Engineer: The target is a CENP-V/GFA domain-containing protein: MSQTFHGSCLCGALHYRLSSPPRALSHCHCGQCRKAHGAAFASYGSVPVADLHIDHGADLLAAFRSSPAVLRRFCSRCGSPLFWSRSEGEFADWVSVALGSLDTPFPAAKQKHVQVASMACWCRIADDWPRFD

The starting minibinder is: GNEEDLYNLISIYGDEFDFLDEFYEILKKNKGKMSAKEISKEFYRLARKSKNYKKFKLSKLKRVLRIILKAVS

Predicted structure:
């Protein structure tokens, strides 16, 4: 049986599930990600778009286009950031899920830090995962 | 960058193709000193060595190598 992963927003009104595990785990230190999440970096895992299903609260899912090709989706009731996606390119049929919104534990997997040249001055990376500018 | 793209590809396909972790370490150790022919040879050598080789879809294995070769070029 394939494993299903469940996630939700802070207020609980929006629920989603993934029919495959998140992949290409990434901690993004860019300024947009820091602002969008109110955090030192944003943690994402990616799945094919076909593997993401909104079970409840789809009408609460709001979007902000932070650049011409980039869409950031969040719960309009509580503000929880949930998804990041591109409208074009090789990965246009993939969606990145904000890992902090996942409720189902999943095994530790390979991770990376990206955009580390934009890292917050009050943040230090303590792990040995690869770093990319 | 090419290094980030390669790491992403290994991370995406590594669960299906269990030899990719060792392959990545060989590529990283050689830091772009391998020709496309040498990279392909090593890729298939490690794939054939895997206990799961019988389970690999050969057309998908070839596709993954093509993507890897593009990423390191």
């Amino acid at each position: 049986m394939s494993q299903t992963f469940h996630g939700s927003c802070l207020c609980g009104a929006l629920h989603y599930r993934l029919s495959s595990p998140p992949r290409a785990l990434s901690h993004c230190h860019c300024g947009q990600c820091r602002k969008a999440h109110g955090a030192a970096f944003a943690s994402y895992g990616s799945v094919p778009v076909a593997d993401l299903h909104i079970d409840h609260g789809a009408d609460l899912l709001a979007a902000f286009r932070s650049s011409p090709a980039v869409l950031r989706r969040f719960c309009s009731r509580c503000g929880s950031p949930l998804f990041w996606s591109r409208s074009e390119g090789e990965f246009a049929d993939w969606v990145s899920v904000a890992l902090g919104s996942l409720d189902t534990p999943f095994p530790a997997a390979k991770q990376k830090h990206v955009q580390v040249a934009s890292m917050a001055c009050w943040c230090r990376i303590a792990d040995d995962w690869p770093r990319f500018d | 960058g090419n290094e980030e793209d390669l790491y992403n590809l290994i991370s995406i396909y590594g669960d299906e193709f269990d030899f990719l972790d060792e392959f990545y370490e060989i590529l990283k150790k050689n830091k772009g000193k391998m020709s496309a022919k040498e990279i392909s040879k090593e890729f298939y050598r490690l794939a054939r060595k895997s206990k799961n080789y019988k389970k690999f879809k050969l057309s998908k294995l070839k596709r993954v190598l093509r993507i890897i070769l593009k990423a390191v070029s």

Analyst: All structures and binding effects here are computed rather than measured, and may be mistaken.

Engineer: Consider L9V in the binder's first helix. Does it raise, lower, or preserve binding?

Analyst: It is predicted to raise it. The starting design has no reliable placement on the target, whereas this candidate settles with V9 against target F91. The shorter, branched side chain may fit that ring better. L9V becomes the best design so far.

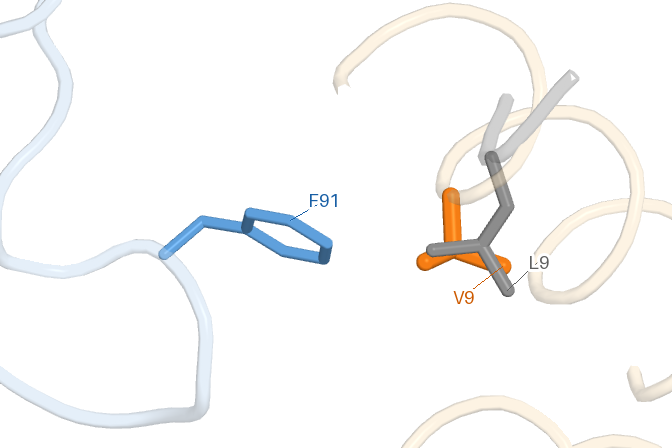
L9V beside target F91, with the old side chain gray, the new one orange and target residues blue. Each close-up shows one of several predicted models, with close polar atoms joined by dashes; a bond that most other predictions lack is treated as absent in the text.

Engineer: Would adding S11Y be a gain or a loss?

Analyst: A predicted loss. Serine rests against target A24 and K110. Tyrosine keeps only K110, and binder Y7 loses its contact with that lysine, suggesting the ring is too bulky here.

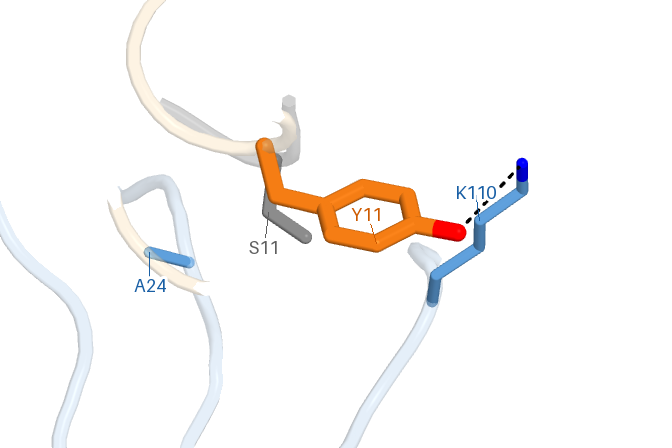
S11Y with target A24 and K110.

Engineer: Characterise the binding outcome of G14E/R63K.

Analyst: Impaired binding, as modelled. E14 adds a salt bridge to target K110, but binder Y7 and S11 come away from it. In helix 4, K63 gives up arginine's hydrogen bond to the target E90 backbone and its salt bridge to target D93. Either substitution could be responsible.

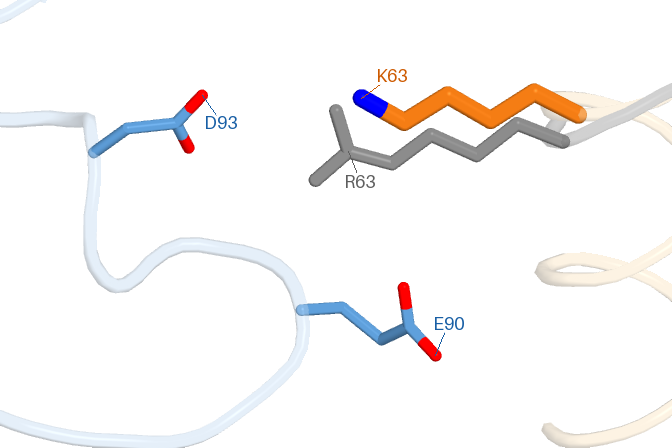
R63K with target E90 and D93.

Engineer: Does I67T raise, lower, or preserve binding?

Analyst: It lowers predicted binding. Isoleucine in helix 4 leans on target E90, and with threonine the binder's position becomes uncertain. A smaller, more polar side chain probably supplies too little packing.

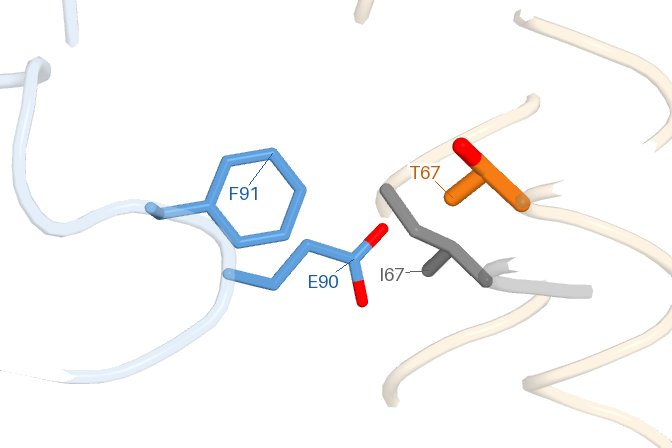
I67T with target E90 and F91.

Engineer: Would G14E without R63K be a gain or a loss?

Analyst: A computed loss. Glycine has no consistent target partner, and glutamate gains a salt bridge to target K110. Yet binder Y7 and S11 again lose that lysine, so the new pairing may cost more than it brings.

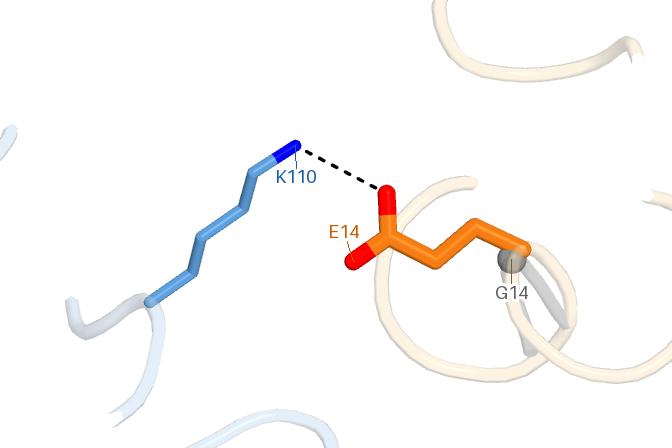
G14E with target K110.

Engineer: Characterise the outcome of E4K.

Analyst: Binding is expected to be impaired. Near the start of helix 1, either residue lies against target V114 and F132, though binder S11 now loses target K110. Reversing the charge may be unfavorable near the target's lysines.

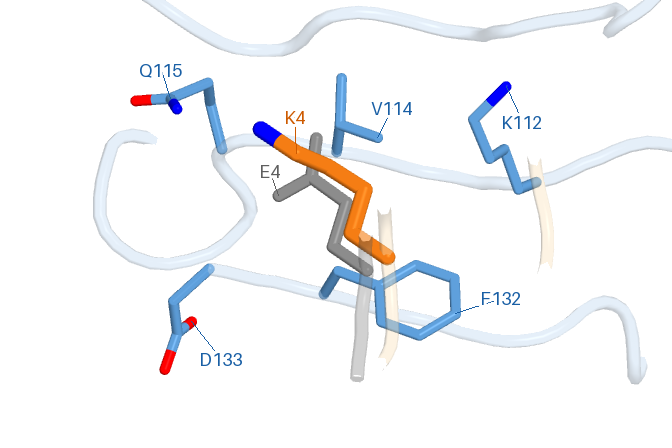
E4K with target K112, V114, Q115, F132 and D133.

Engineer: Consider E4Q/K70M. Does binding rise, fall, or hold?

Analyst: It falls sharply in the prediction. Beforehand, E4 meets target V114 and F132 while K70, in helix 4, grazes target E90. Afterward, no dependable arrangement emerges. Both substitutions remove a charge, and their effects cannot be separated here.

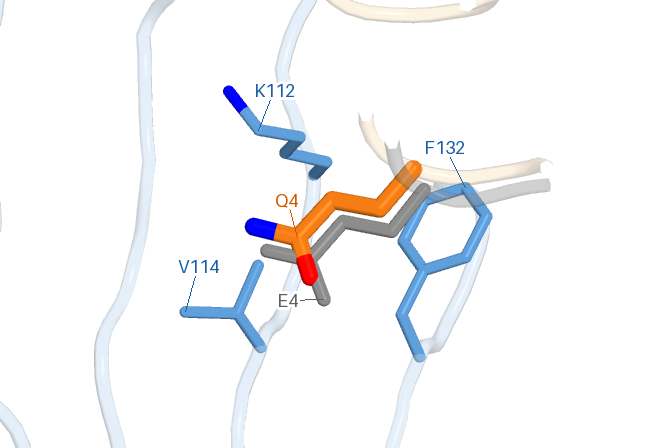
E4Q with target K112, V114 and F132.

Engineer: Would L58K be a gain or a loss?

Analyst: Neither one, with predicted binding about the same. This helix 4 position makes no lasting target contact as leucine or lysine, which may explain its tolerance. The best design so far still carries only L9V.

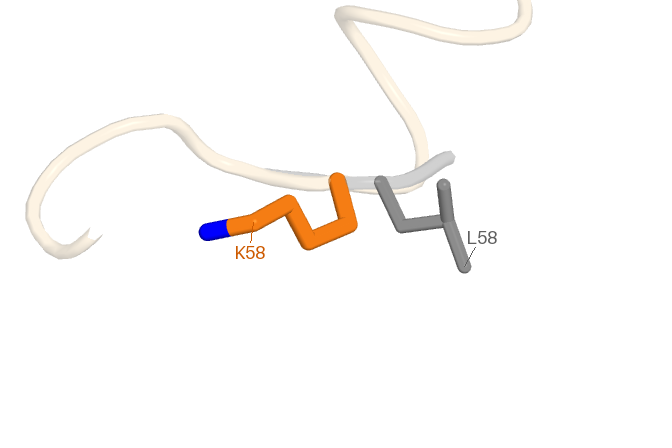
L58K, with no target residue close enough to draw.

Engineer: Characterise the outcome of S11A/G14E.

Analyst: Improved binding, by prediction. A11 keeps serine's contacts with target A24 and K110. Where glycine had no partner, E14 forms salt bridges with target R23 and K110, and binder D15 also pairs with R23. Since G14E alone fares worse, alanine seemingly lets the glutamate fit without displacing its neighbors, though S11A alone is untested. Both substitutions carry forward.

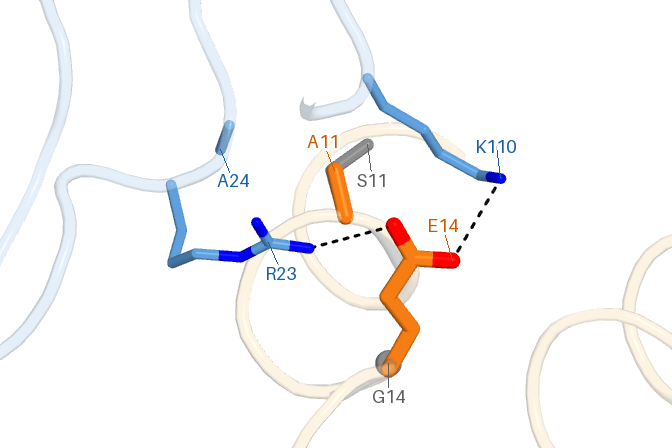
S11A/G14E with target R23, A24 and K110.

Engineer: Consider I67T/K70R. Does it raise, lower, or preserve binding?

Analyst: It lowers modelled binding. T67 still touches target E90 and adds a hydrogen bond, while R70 turns a glancing contact with E90 into a salt bridge. However, binder R63 loses its links to target E90 and D93, and binder R66 loses its bridge to E90. The newcomers may be competing with established partners for the same glutamate.

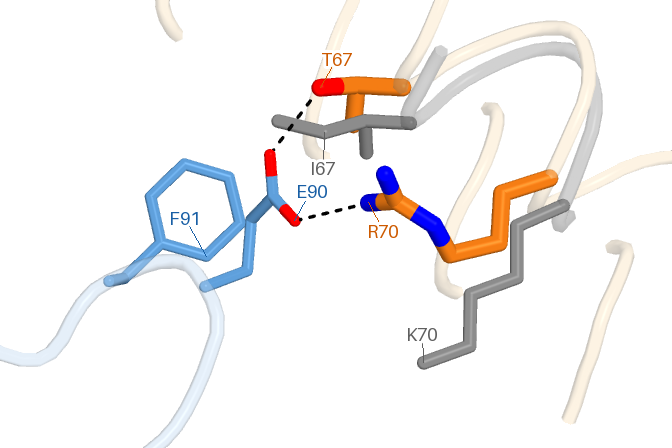
I67T/K70R with target E90 and F91.

Engineer: Would A11F be a gain or a loss?

Analyst: A large predicted loss. F11 keeps target K110 and makes a backbone hydrogen bond to target R23, but leaves A24. Binder Y7 loses target K110 and Q111, and binder N8 touches target F91 in place of V9. As with tyrosine, a ring here seems to push helix 1 out of position.

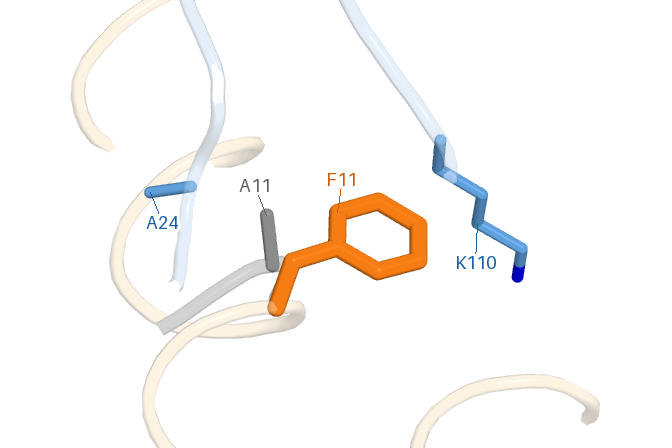
A11F with target A24 and K110.

Engineer: Characterise the outcome of V9F/D21Y.

Analyst: Severely impaired binding is predicted. V9 had rested on target F91, and D21 in helix 2 had paired with target K110, but this candidate cannot be placed with confidence. Crowding at position 9, the lost charge at 21, or both could be the cause.

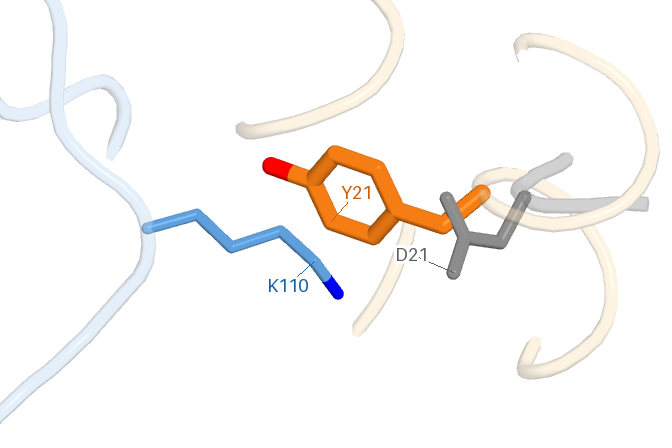
D21Y with target K110.

Engineer: Does D15I raise, lower, or preserve binding?

Analyst: It roughly preserves computed binding. The salt bridge from helix 1 to target R23 gives way to packing against the same arginine, which perhaps compensates. The best design so far keeps D15.

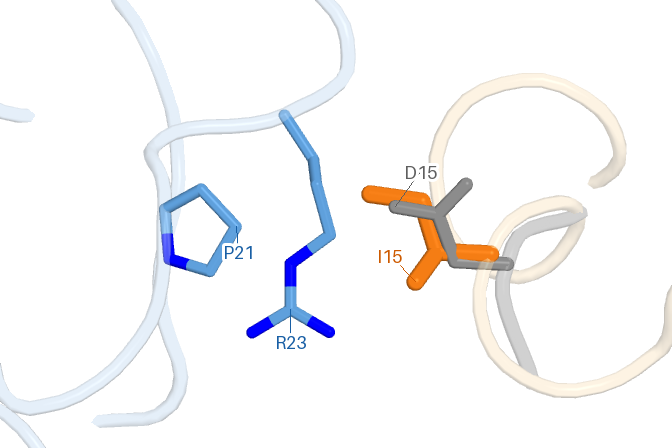
D15I with target P21 and R23.

Engineer: Would I12P be a gain or a loss?

Analyst: A heavy loss in the prediction. Isoleucine nestles against target A24, F91 and W94, and with proline no convincing complex forms. Proline lacks the backbone hydrogen a helix needs, so it probably distorts helix 1 as well as shrinking the hydrophobic contact.

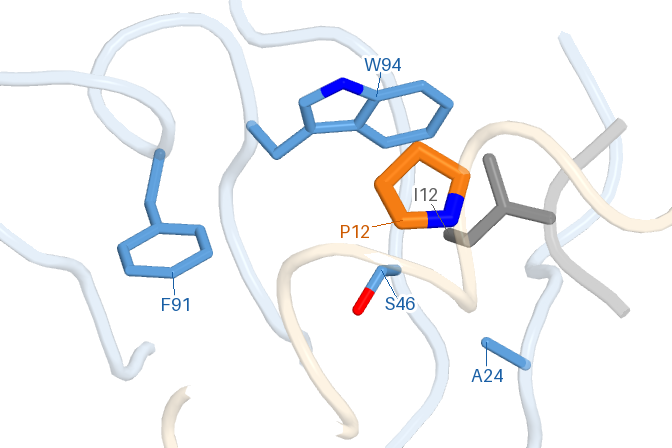
I12P with target A24, S46, F91 and W94.

Engineer: Characterise the outcome of I12L.

Analyst: Greatly improved binding, as modelled. Leucine touches the same target A24, F91 and W94. Around it, binder D5 gains contact with F91 and binder Y13 gains a hydrogen bond to W94, although binder R66 loses its salt bridge to target E90. Moving the side chain's branch away from the backbone may let the helix seat better. I12L carries forward.

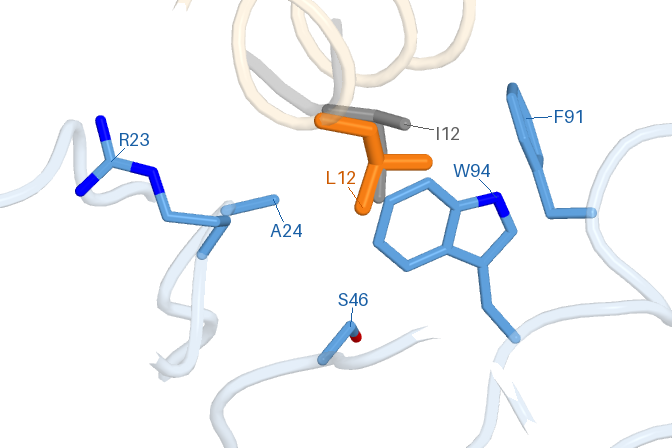
I12L with target R23, A24, S46, F91 and W94.

Engineer: Consider Y13T. Does binding rise, fall, or hold?

Analyst: It is expected to fall steeply. Tyrosine both lies against target W94 and hydrogen bonds to it, whereas threonine leaves the binding arrangement unresolved. Threonine also has a hydroxyl, but likely lacks the reach and ring surface to stand in.

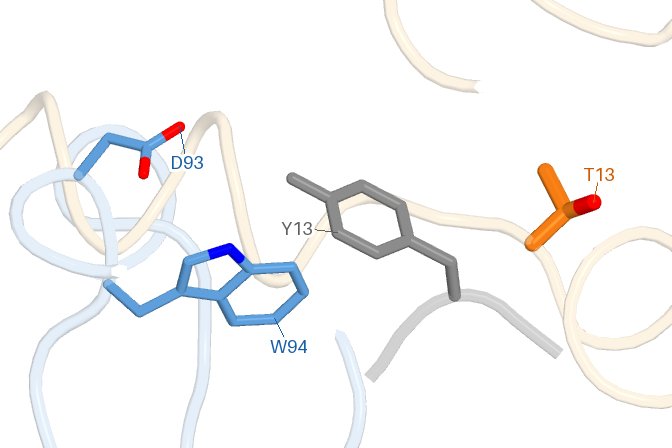
Y13T laid onto the earlier design's pose, with target D93 and W94.

Engineer: Would E4Q by itself be a gain or a loss?

Analyst: A predicted loss. In the best design so far, E4 touches target K112, V114 and F132, and glutamine drops K112. The two side chains are similar in size, so this result, together with E4K, suggests the negative charge matters.

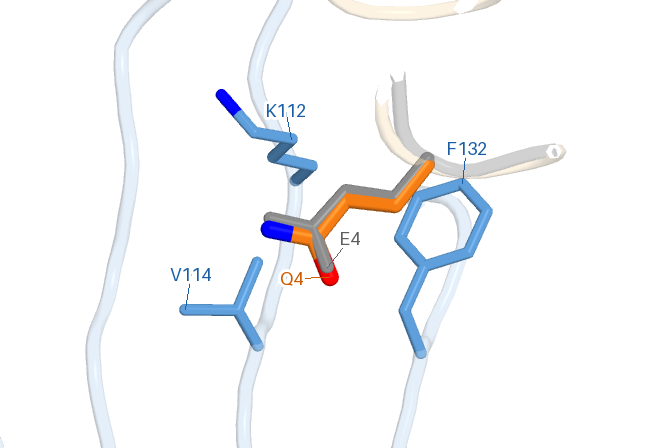
E4Q with target K112, V114 and F132.

Engineer: Which design comes out best overall?

Analyst: The one carrying L9V/S11A/I12L/G14E, which has a confidently modelled interface and far better predicted binding than the start: GNEEDLYNVIALYEDEFDFLDEFYEILKKNKGKMSAKEISKEFYRLARKSKNYKKFKLSKLKRVLRIILKAVS

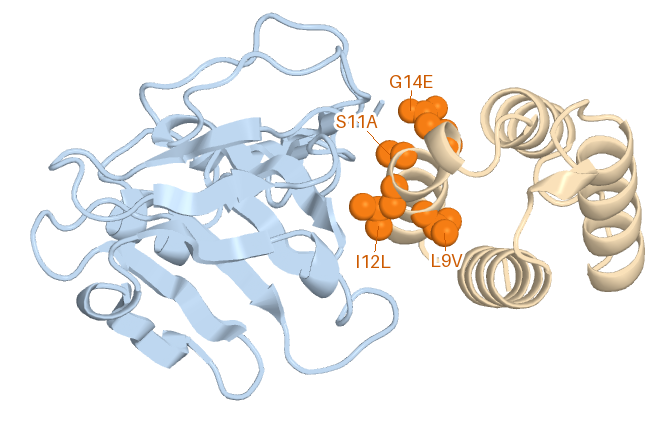
The final complex, with the target pale blue, the binder pale orange and the side chains of L9V/S11A/I12L/G14E as orange spheres.

Engineer: What does this target want from a binder?

Analyst: The predictions favor an interface carried mainly by helix 1, with closely fitted side chains on the target's A24, F91 and W94 patch. That means valine at binder position 9, leucine at 12, tyrosine at 13 and a small residue at 11.

Around that patch, they favor complementary charges. Binder E4 sits by target K112, and binder D21 pairs with target K110. Binder E14 bridges target R23 and K110, but helps only in the company of A11. Position 15 accepts aspartate or isoleucine, and binder Y7 lies along target K110 to K112. From helix 4, R63 and K70 meet the target's acidic E90 and D93 loop, with hydrophobic I67 against E90 and F91.

They disfavor rings at 11, proline at 12, threonine at 13 or 67, and removing the negative charge at 4. They also weigh against a new salt bridge that dislodges neighboring contacts.